Engineer: A phenylalanine sits in a loop at this site, on an ADF-H domain-containing protein from Pyronemataceae.

The target is: MSSSGVTLPLSQEALEALSLMRAGGFVNLVQLAINMEKETIELAGASTSAIRDFTHVIADDSPRFSFFVFKRELPDVPVFIYTCPPDSKIKEKMLYASCRASVVAQVEQECGLRISRKLEATNPEEIGEAQLIEELHPKKIEKVSFARPKRPGRR

The starting antibody Fv is: VH: QVQLQQPGAELVKPGASVKLSCKASGYTSTVYFNNWVKQRPGQGLEWIGNILPKTGNTNYNERFKSKATLTVDTSSSTAYMQLSSLTSDDSAVYYCARLPLSDFYLDYWGQGTLVTVSA VL: EIVMTQAAPSVPVTPGESVSISCRSSKSLLYSEEYNLLYWFLQRPGQSPQLLIYRASNRFSGVPDRFSGSGSGTAFTLRISRVEAEDVGVYYCLQMDELPFTFGAGTKLELK

Here is the predicted structure of the unmutated complex.
Amino acid sequence: MSSSGVTLPLSQEALEALSLMRAGGFVNLVQLAINMEKETIELAGASTSAIRDFTHVIADDSPRFSFFVFKRELPDVPVFIYTCPPDSKIKEKMLYASCRASVVAQVEQECGLRISRKLEATNPEEIGEAQLIEELHPKKIEKVSFARPKRPGRR
Amino acid sequence: QVQLQQPGAELVKPGASVKLSCKASGYTSTVYFNNWVKQRPGQGLEWIGNILPKTGNTNYNERFKSKATLTVDTSSSTAYMQLSSLTSDDSAVYYCARLPLSDFYLDYWGQGTLVTVSA
Amino acid sequence: EIVMTQAAPSVPVTPGESVSISCRSSKSLLYSEEYNLLYWFLQRPGQSPQLLIYRASNRFSGVPDRFSGSGSGTAFTLRISRVEAEDVGVYYCLQMDELPFTFGAGTKLELK
């Protein structure tokens, strides 16, 4: 069970980058980080990135809340990615874990993104493009799955 | 008043490198991408890439990825573009322009730096 | 990469006439069913480009209301009513929907 929910405000720049991701074309990855002193969720990155480049773009030494839009041939598919490296400071791990649900709720409410999938990882290398494509096209999986029950994470 | 200051001209030899500057002033507290655009004499505009000074993220046009390197010095509010291994094809005017996140348009442009690569 | 086509390399005009400049993209610039990420610039002789129209139809601050933009998806038009001598220059369209950002080749507005 994660810690009790904590709500920290998104900075104006974070809101602008997330709104740009919804409205604009080229930004498909927005990274957010908690400013421990100000107790705010701030913009840590805004870029056009392929999944194979996440190891170079998403921080591997501290936690991040990342929002990614997968823009291949289908309607835009916003994905939430929480990365929490094992060597992160304890206070960071606890605060990120407690904010996780509220940051998604705020982004959906204030920026108009509808998050289709939530992923968690210890590092960016765990996020594979082929696996993400498979999970983001449940229509093909669900046609097969209507013959058998499907559960998240069984594969 | 928002200004992007660029040097007027640079004369360089083939094979050398040049580092072009774009100094920002008059900005309020906004977050923006700094963009670079090439224009050969009598020709159109070509986007090279951009950098987000707040975070250091860069985006490159693949055609320029081996030619251009974008950096920023936040203490002086100056963006830089280094062009390497210069040839006559690199002779052009190079503009910087800003792209604020909030409004998402290229609202202010520098006056451009004319780079001349002479044999 | 998205190809931007301005079919007319130049358009001659008499002062006081109205003119339209066309731009087409190889891919729809309509994002999220709300936004066309298409921009118009004027480059006067010896000057840097200046923004006229953003997101297809919005006039940038300080741009005279004789300039207007229209269109959606893949086809866009810049209209200049009652052309003045100061409108001479090259007009470029730009897409910022996906990287690399790409410009049209430009349309030169010339006085007769």

Analyst: That residue is F26, and helices and strands complete the site. All structures and binding effects here are computed, not measured. Numbering is sequential along each chain; H: and L: mark the antibody's heavy and light chains, and target residues have no prefix.

Engineer: H:F33 rests against F26, V27 and A46. Is F to Y at position H:33 worth keeping?

Analyst: No, predicted binding declines sharply, and no reliable pose emerges. This greasy patch probably accommodates the added hydroxyl poorly.

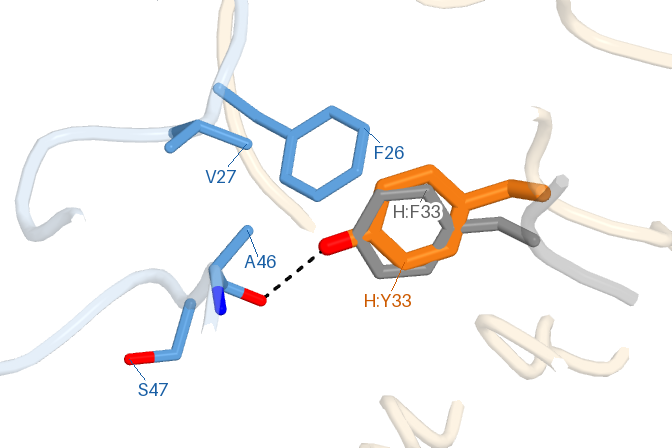
F to Y at position H:33 beside F26, V27 and A46, with old side chains gray, new ones orange and target residues blue. Throughout, dashed lines are the polar contacts of just the one model drawn; the description keeps to bonds found in a majority of the models.

Engineer: Would binding be better or worse with F to L at position H:33 plus D to T at position L:97? L:D97 grazes G25 and F26.

Analyst: Much worse, apparently, with no dependable model. Leucine may underfill the ring's space, but either mutation could be responsible.

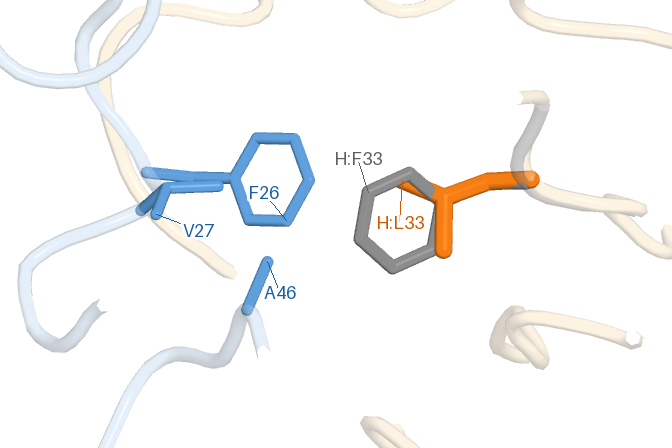
F to L at position H:33, laid onto the earlier pose, near F26, V27 and A46.

Engineer: L:L37 leans on G24. With L to H at position L:37, is the complex more or less stable?

Analyst: More stable in the prediction, so this becomes the working design. Histidine lies against G24 and G25 and hydrogen-bonds to the A23 backbone. Glycine leaves backbone accessible, which likely suits a polar ring. Elsewhere, L:Y35 hydrogen-bonds to R22, L:D97 makes a backbone hydrogen bond with K71, and L:E98 forms a salt bridge with R72, while H:L101 leaves A17.

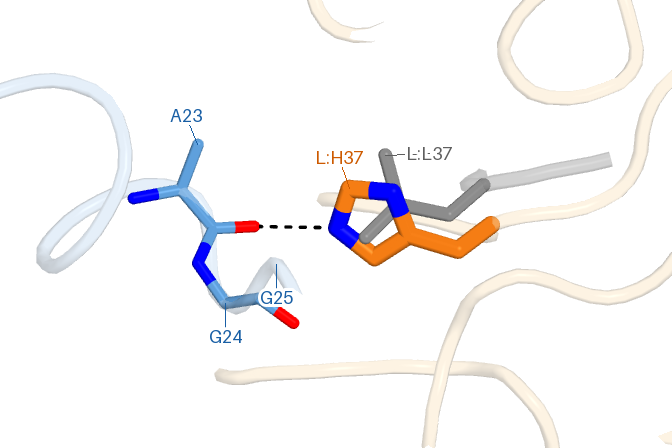
L to H at position L:37, with A23, G24 and G25.

Engineer: L:Y31 now touches A23 and G24 and hydrogen-bonds to D76. Is Y to K at position L:31 worth adopting?

Analyst: No, computed binding falls steeply and the pose becomes uncertain. Lysine could pair with D76, but presumably cannot replace a ring's broad face.

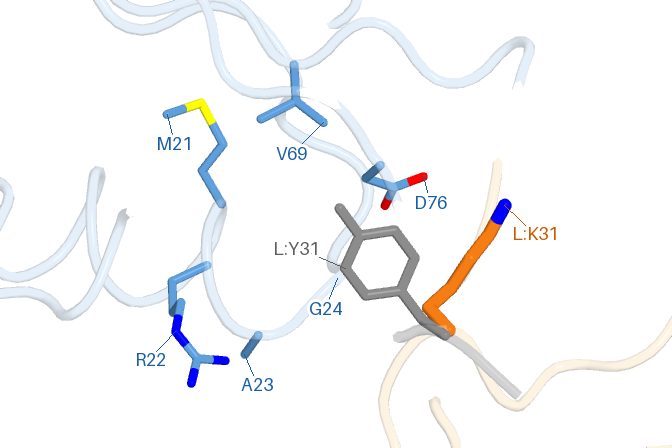
Y to K at position L:31, near A23, G24 and D76.

Engineer: H:V31 contacts E13. Better or worse after V to Y at position H:31?

Analyst: Neither; predicted binding is similar, so valine stays. Tyrosine retains E13 and reaches L43, but H:K54 loses its packing and salt bridge with E13, perhaps cancelling the gain.

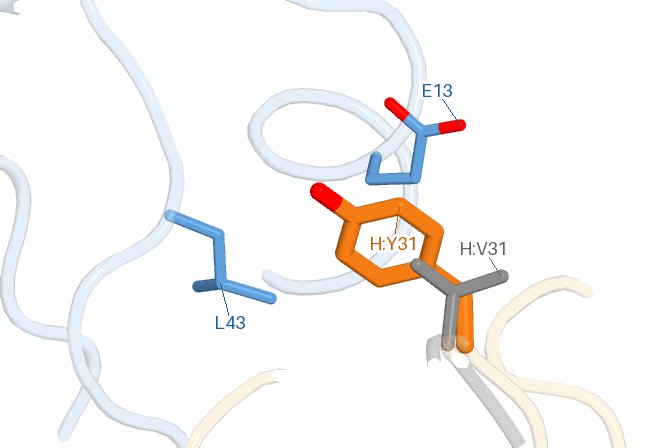
V to Y at position H:31, with E13 and L43.

Engineer: H:N50 brushes F26, and L:S28 has no lasting target contact. How does stability respond to N to S at position H:50 with S to R at position L:28?

Analyst: The complex is predicted to be far less stable, with no trustworthy pose. Such sparse contacts don't explain why.

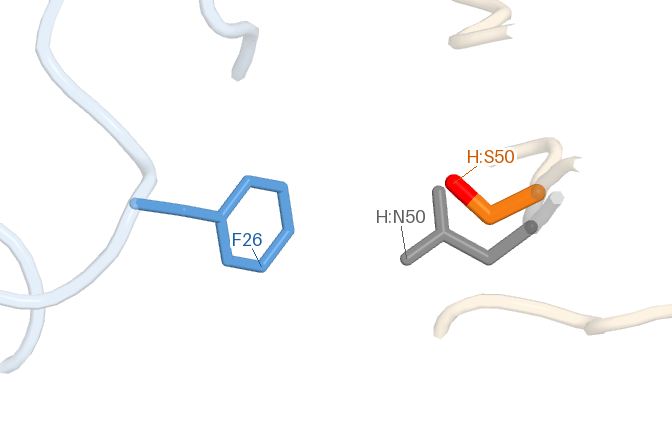
N to S at position H:50, beside F26.

Engineer: H:S102 meets E16, and L:F101 meets F26. Would you keep S to F at position H:102 with F to Y at position L:101?

Analyst: No, modelled binding drops heavily, without a settled pose. Crowding against the helix or a hydroxyl beside F26 could each be the cause.

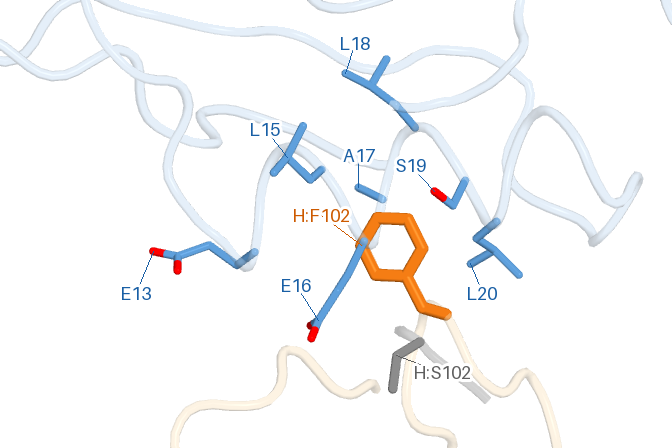
S to F at position H:102, laid onto the earlier pose, near E16, A17 and L20.

Engineer: L:Y35 hydrogen-bonds to R22 and covers A23. Better or worse with Y to F at position L:35 and N to R at position H:50, at the fringe of F26?

Analyst: Far worse, by prediction, and the placement is unreliable. Phenylalanine cannot make that bond, and arginine may crowd F26. Both failed pairs involving H:50 suggest its asparagine matters, but neither isolates it.

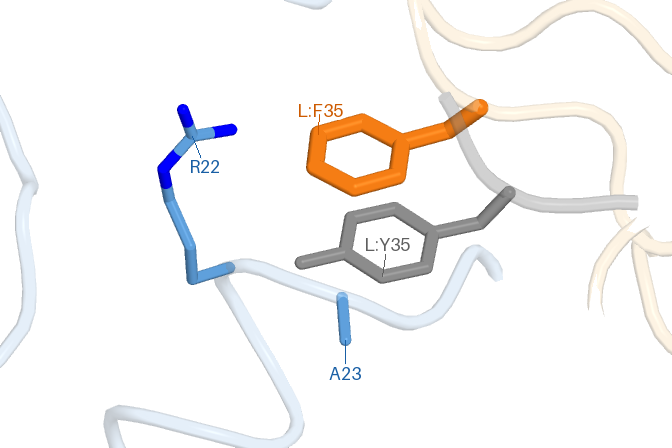
Y to F at position L:35, with R22 and A23.

Engineer: H:L52 only skims L43 and A46. More or less stable with L to W at position H:52?

Analyst: Much less stable, as modelled, with no convincing pose. Light contact need not mean spare room; tryptophan is probably too bulky beside this strand.

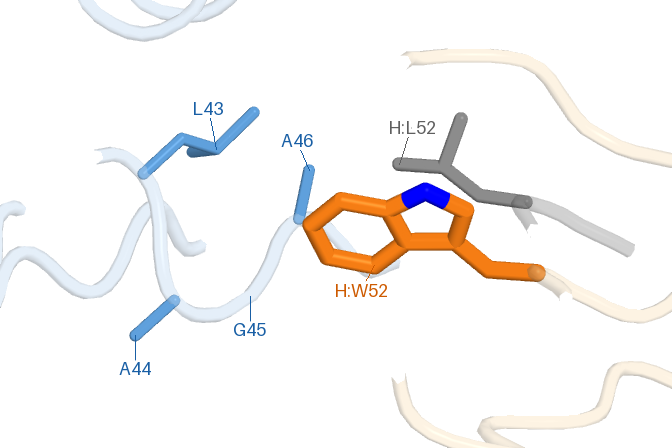
L to W at position H:52, alongside L43 through A46.

Engineer: Is S to N at position H:102 worth keeping, together with S to K at position L:32? The first serine contacts E16; the second grazes D76.

Analyst: Not especially; predicted binding barely changes, so both serines stay. Asparagine still meets E16, lysine only brushes R22 and D76, and the L:E98 salt bridge with R72 disappears. Neither seems to add a firm contact.

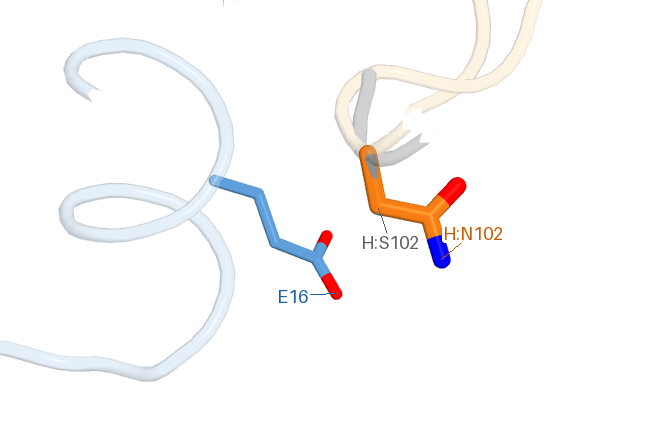
S to N at position H:102, beside E16.

Engineer: Better or worse with Y to W at position L:31 and D to A at position L:97? The tyrosine contacts A23, G24 and D76; the aspartate has its backbone bond with K71.

Analyst: Better, the prediction says, and both enter the working design. Tryptophan keeps those neighbors, trading the hydrogen bond to D76 for one to the R22 backbone. Alanine just grazes G24 and R72. The broader ring plausibly suits this loop, though the credit cannot be divided.

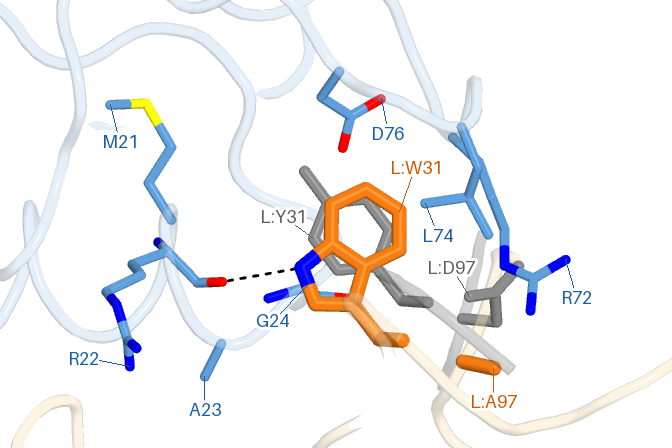
Y to W at position L:31 and D to A at position L:97, with R22, G24, R72 and D76.

Engineer: H:F33 now rests on F26 and V27, and L:A97 skims G24 and R72. More or less stable with F to L at position H:33 plus A to E at position L:97?

Analyst: Far less stable in the calculation, with no credible pose. Leucine is again suspect, though again it comes with a second mutation.

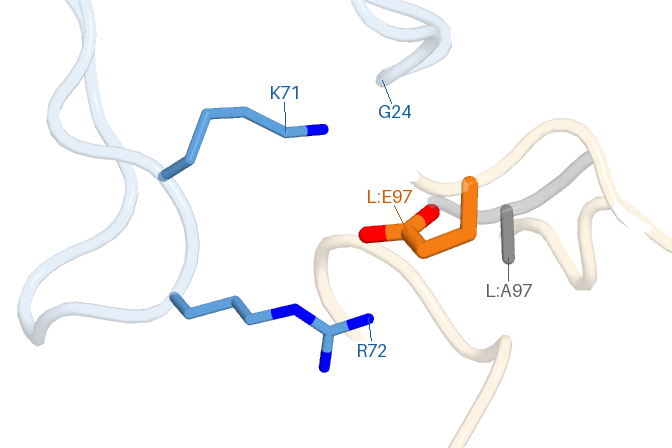
A to E at position L:97, near G24, K71 and R72.

Engineer: Is F to N at position H:33 alone, against F26 and V27, worth keeping?

Analyst: No, expected binding declines greatly and the pose is unresolved. Together with tyrosine and leucine, this suggests the patch needs a wholly nonpolar ring.

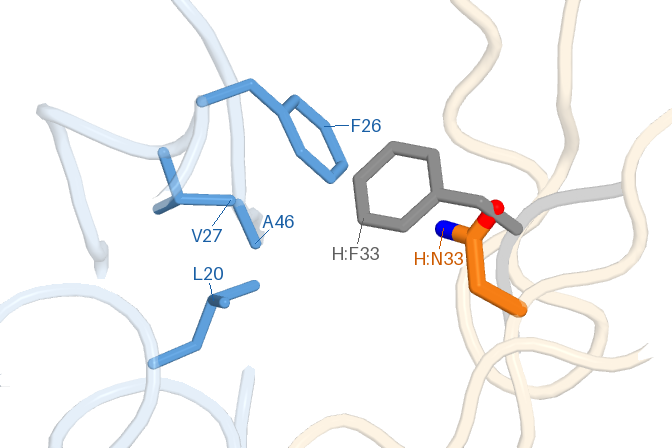
F to N at position H:33, near F26, V27 and A46.

Engineer: H:N57 now only brushes A46 and S47, while L:H37 hydrogen-bonds to the A23 backbone. Better or worse with N to S at position H:57 and H to Y at position L:37?

Analyst: Better, as predicted, and both are kept. Serine hydrogen-bonds to the A46 backbone. Tyrosine lies on G24 and G25, bonding to the backbone of A23 and G25. H:N59 gains contact with S47 and a hydrogen bond to the T48 backbone, while H:F104 leaves G25. A closer fit to exposed backbone may explain the gain, through either mutation or both.

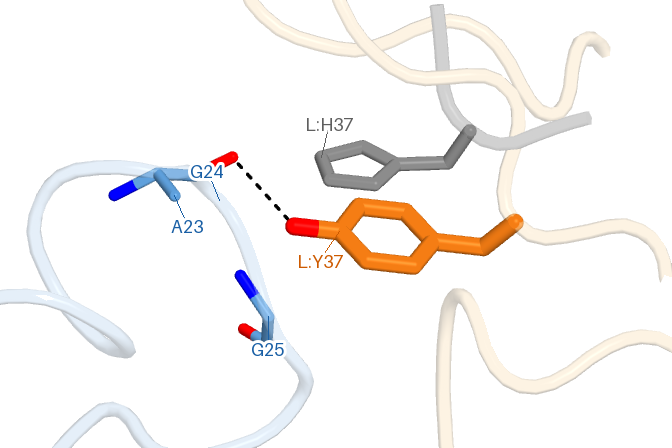
H to Y at position L:37, with A23, G24 and G25.

Engineer: Which design is best overall?

Analyst: This one, carrying H:S57, L:W31, L:Y37 and L:A97. It is predicted to bind far better than the start, with a confidently modelled interface.

Its sequence is: VH: QVQLQQPGAELVKPGASVKLSCKASGYTSTVYFNNWVKQRPGQGLEWIGNILPKTGSTNYNERFKSKATLTVDTSSSTAYMQLSSLTSDDSAVYYCARLPLSDFYLDYWGQGTLVTVSA VL: EIVMTQAAPSVPVTPGESVSISCRSSKSLLWSEEYNYLYWFLQRPGQSPQLLIYRASNRFSGVPDRFSGSGSGTAFTLRISRVEAEDVGVYYCLQMAELPFTFGAGTKLELK

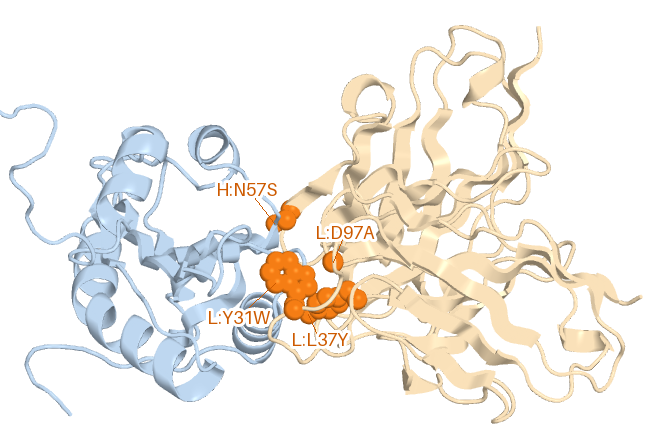
The final complex, target pale blue and binder pale orange, with side chains that differ from the start as orange spheres.

Engineer: What does this target want from a binder?

Analyst: The predictions favor nonpolar side chains around F26: H:F33, H:F104, L:L99 and L:F101. Along A23 to G25 they favor rings capable of hydrogen bonding, at L:31, L:35 and L:37. Compact polar residues at H:57 and H:59 suit the backbone of A46 and T48, while H:K54 pairs with E13. They argue against replacing H:F33, lysine at L:31 and tryptophan at H:52. More tentatively, since the evidence comes from paired mutations, avoid changing H:N50, L:Y35 or L:F101, or placing a ring at H:102.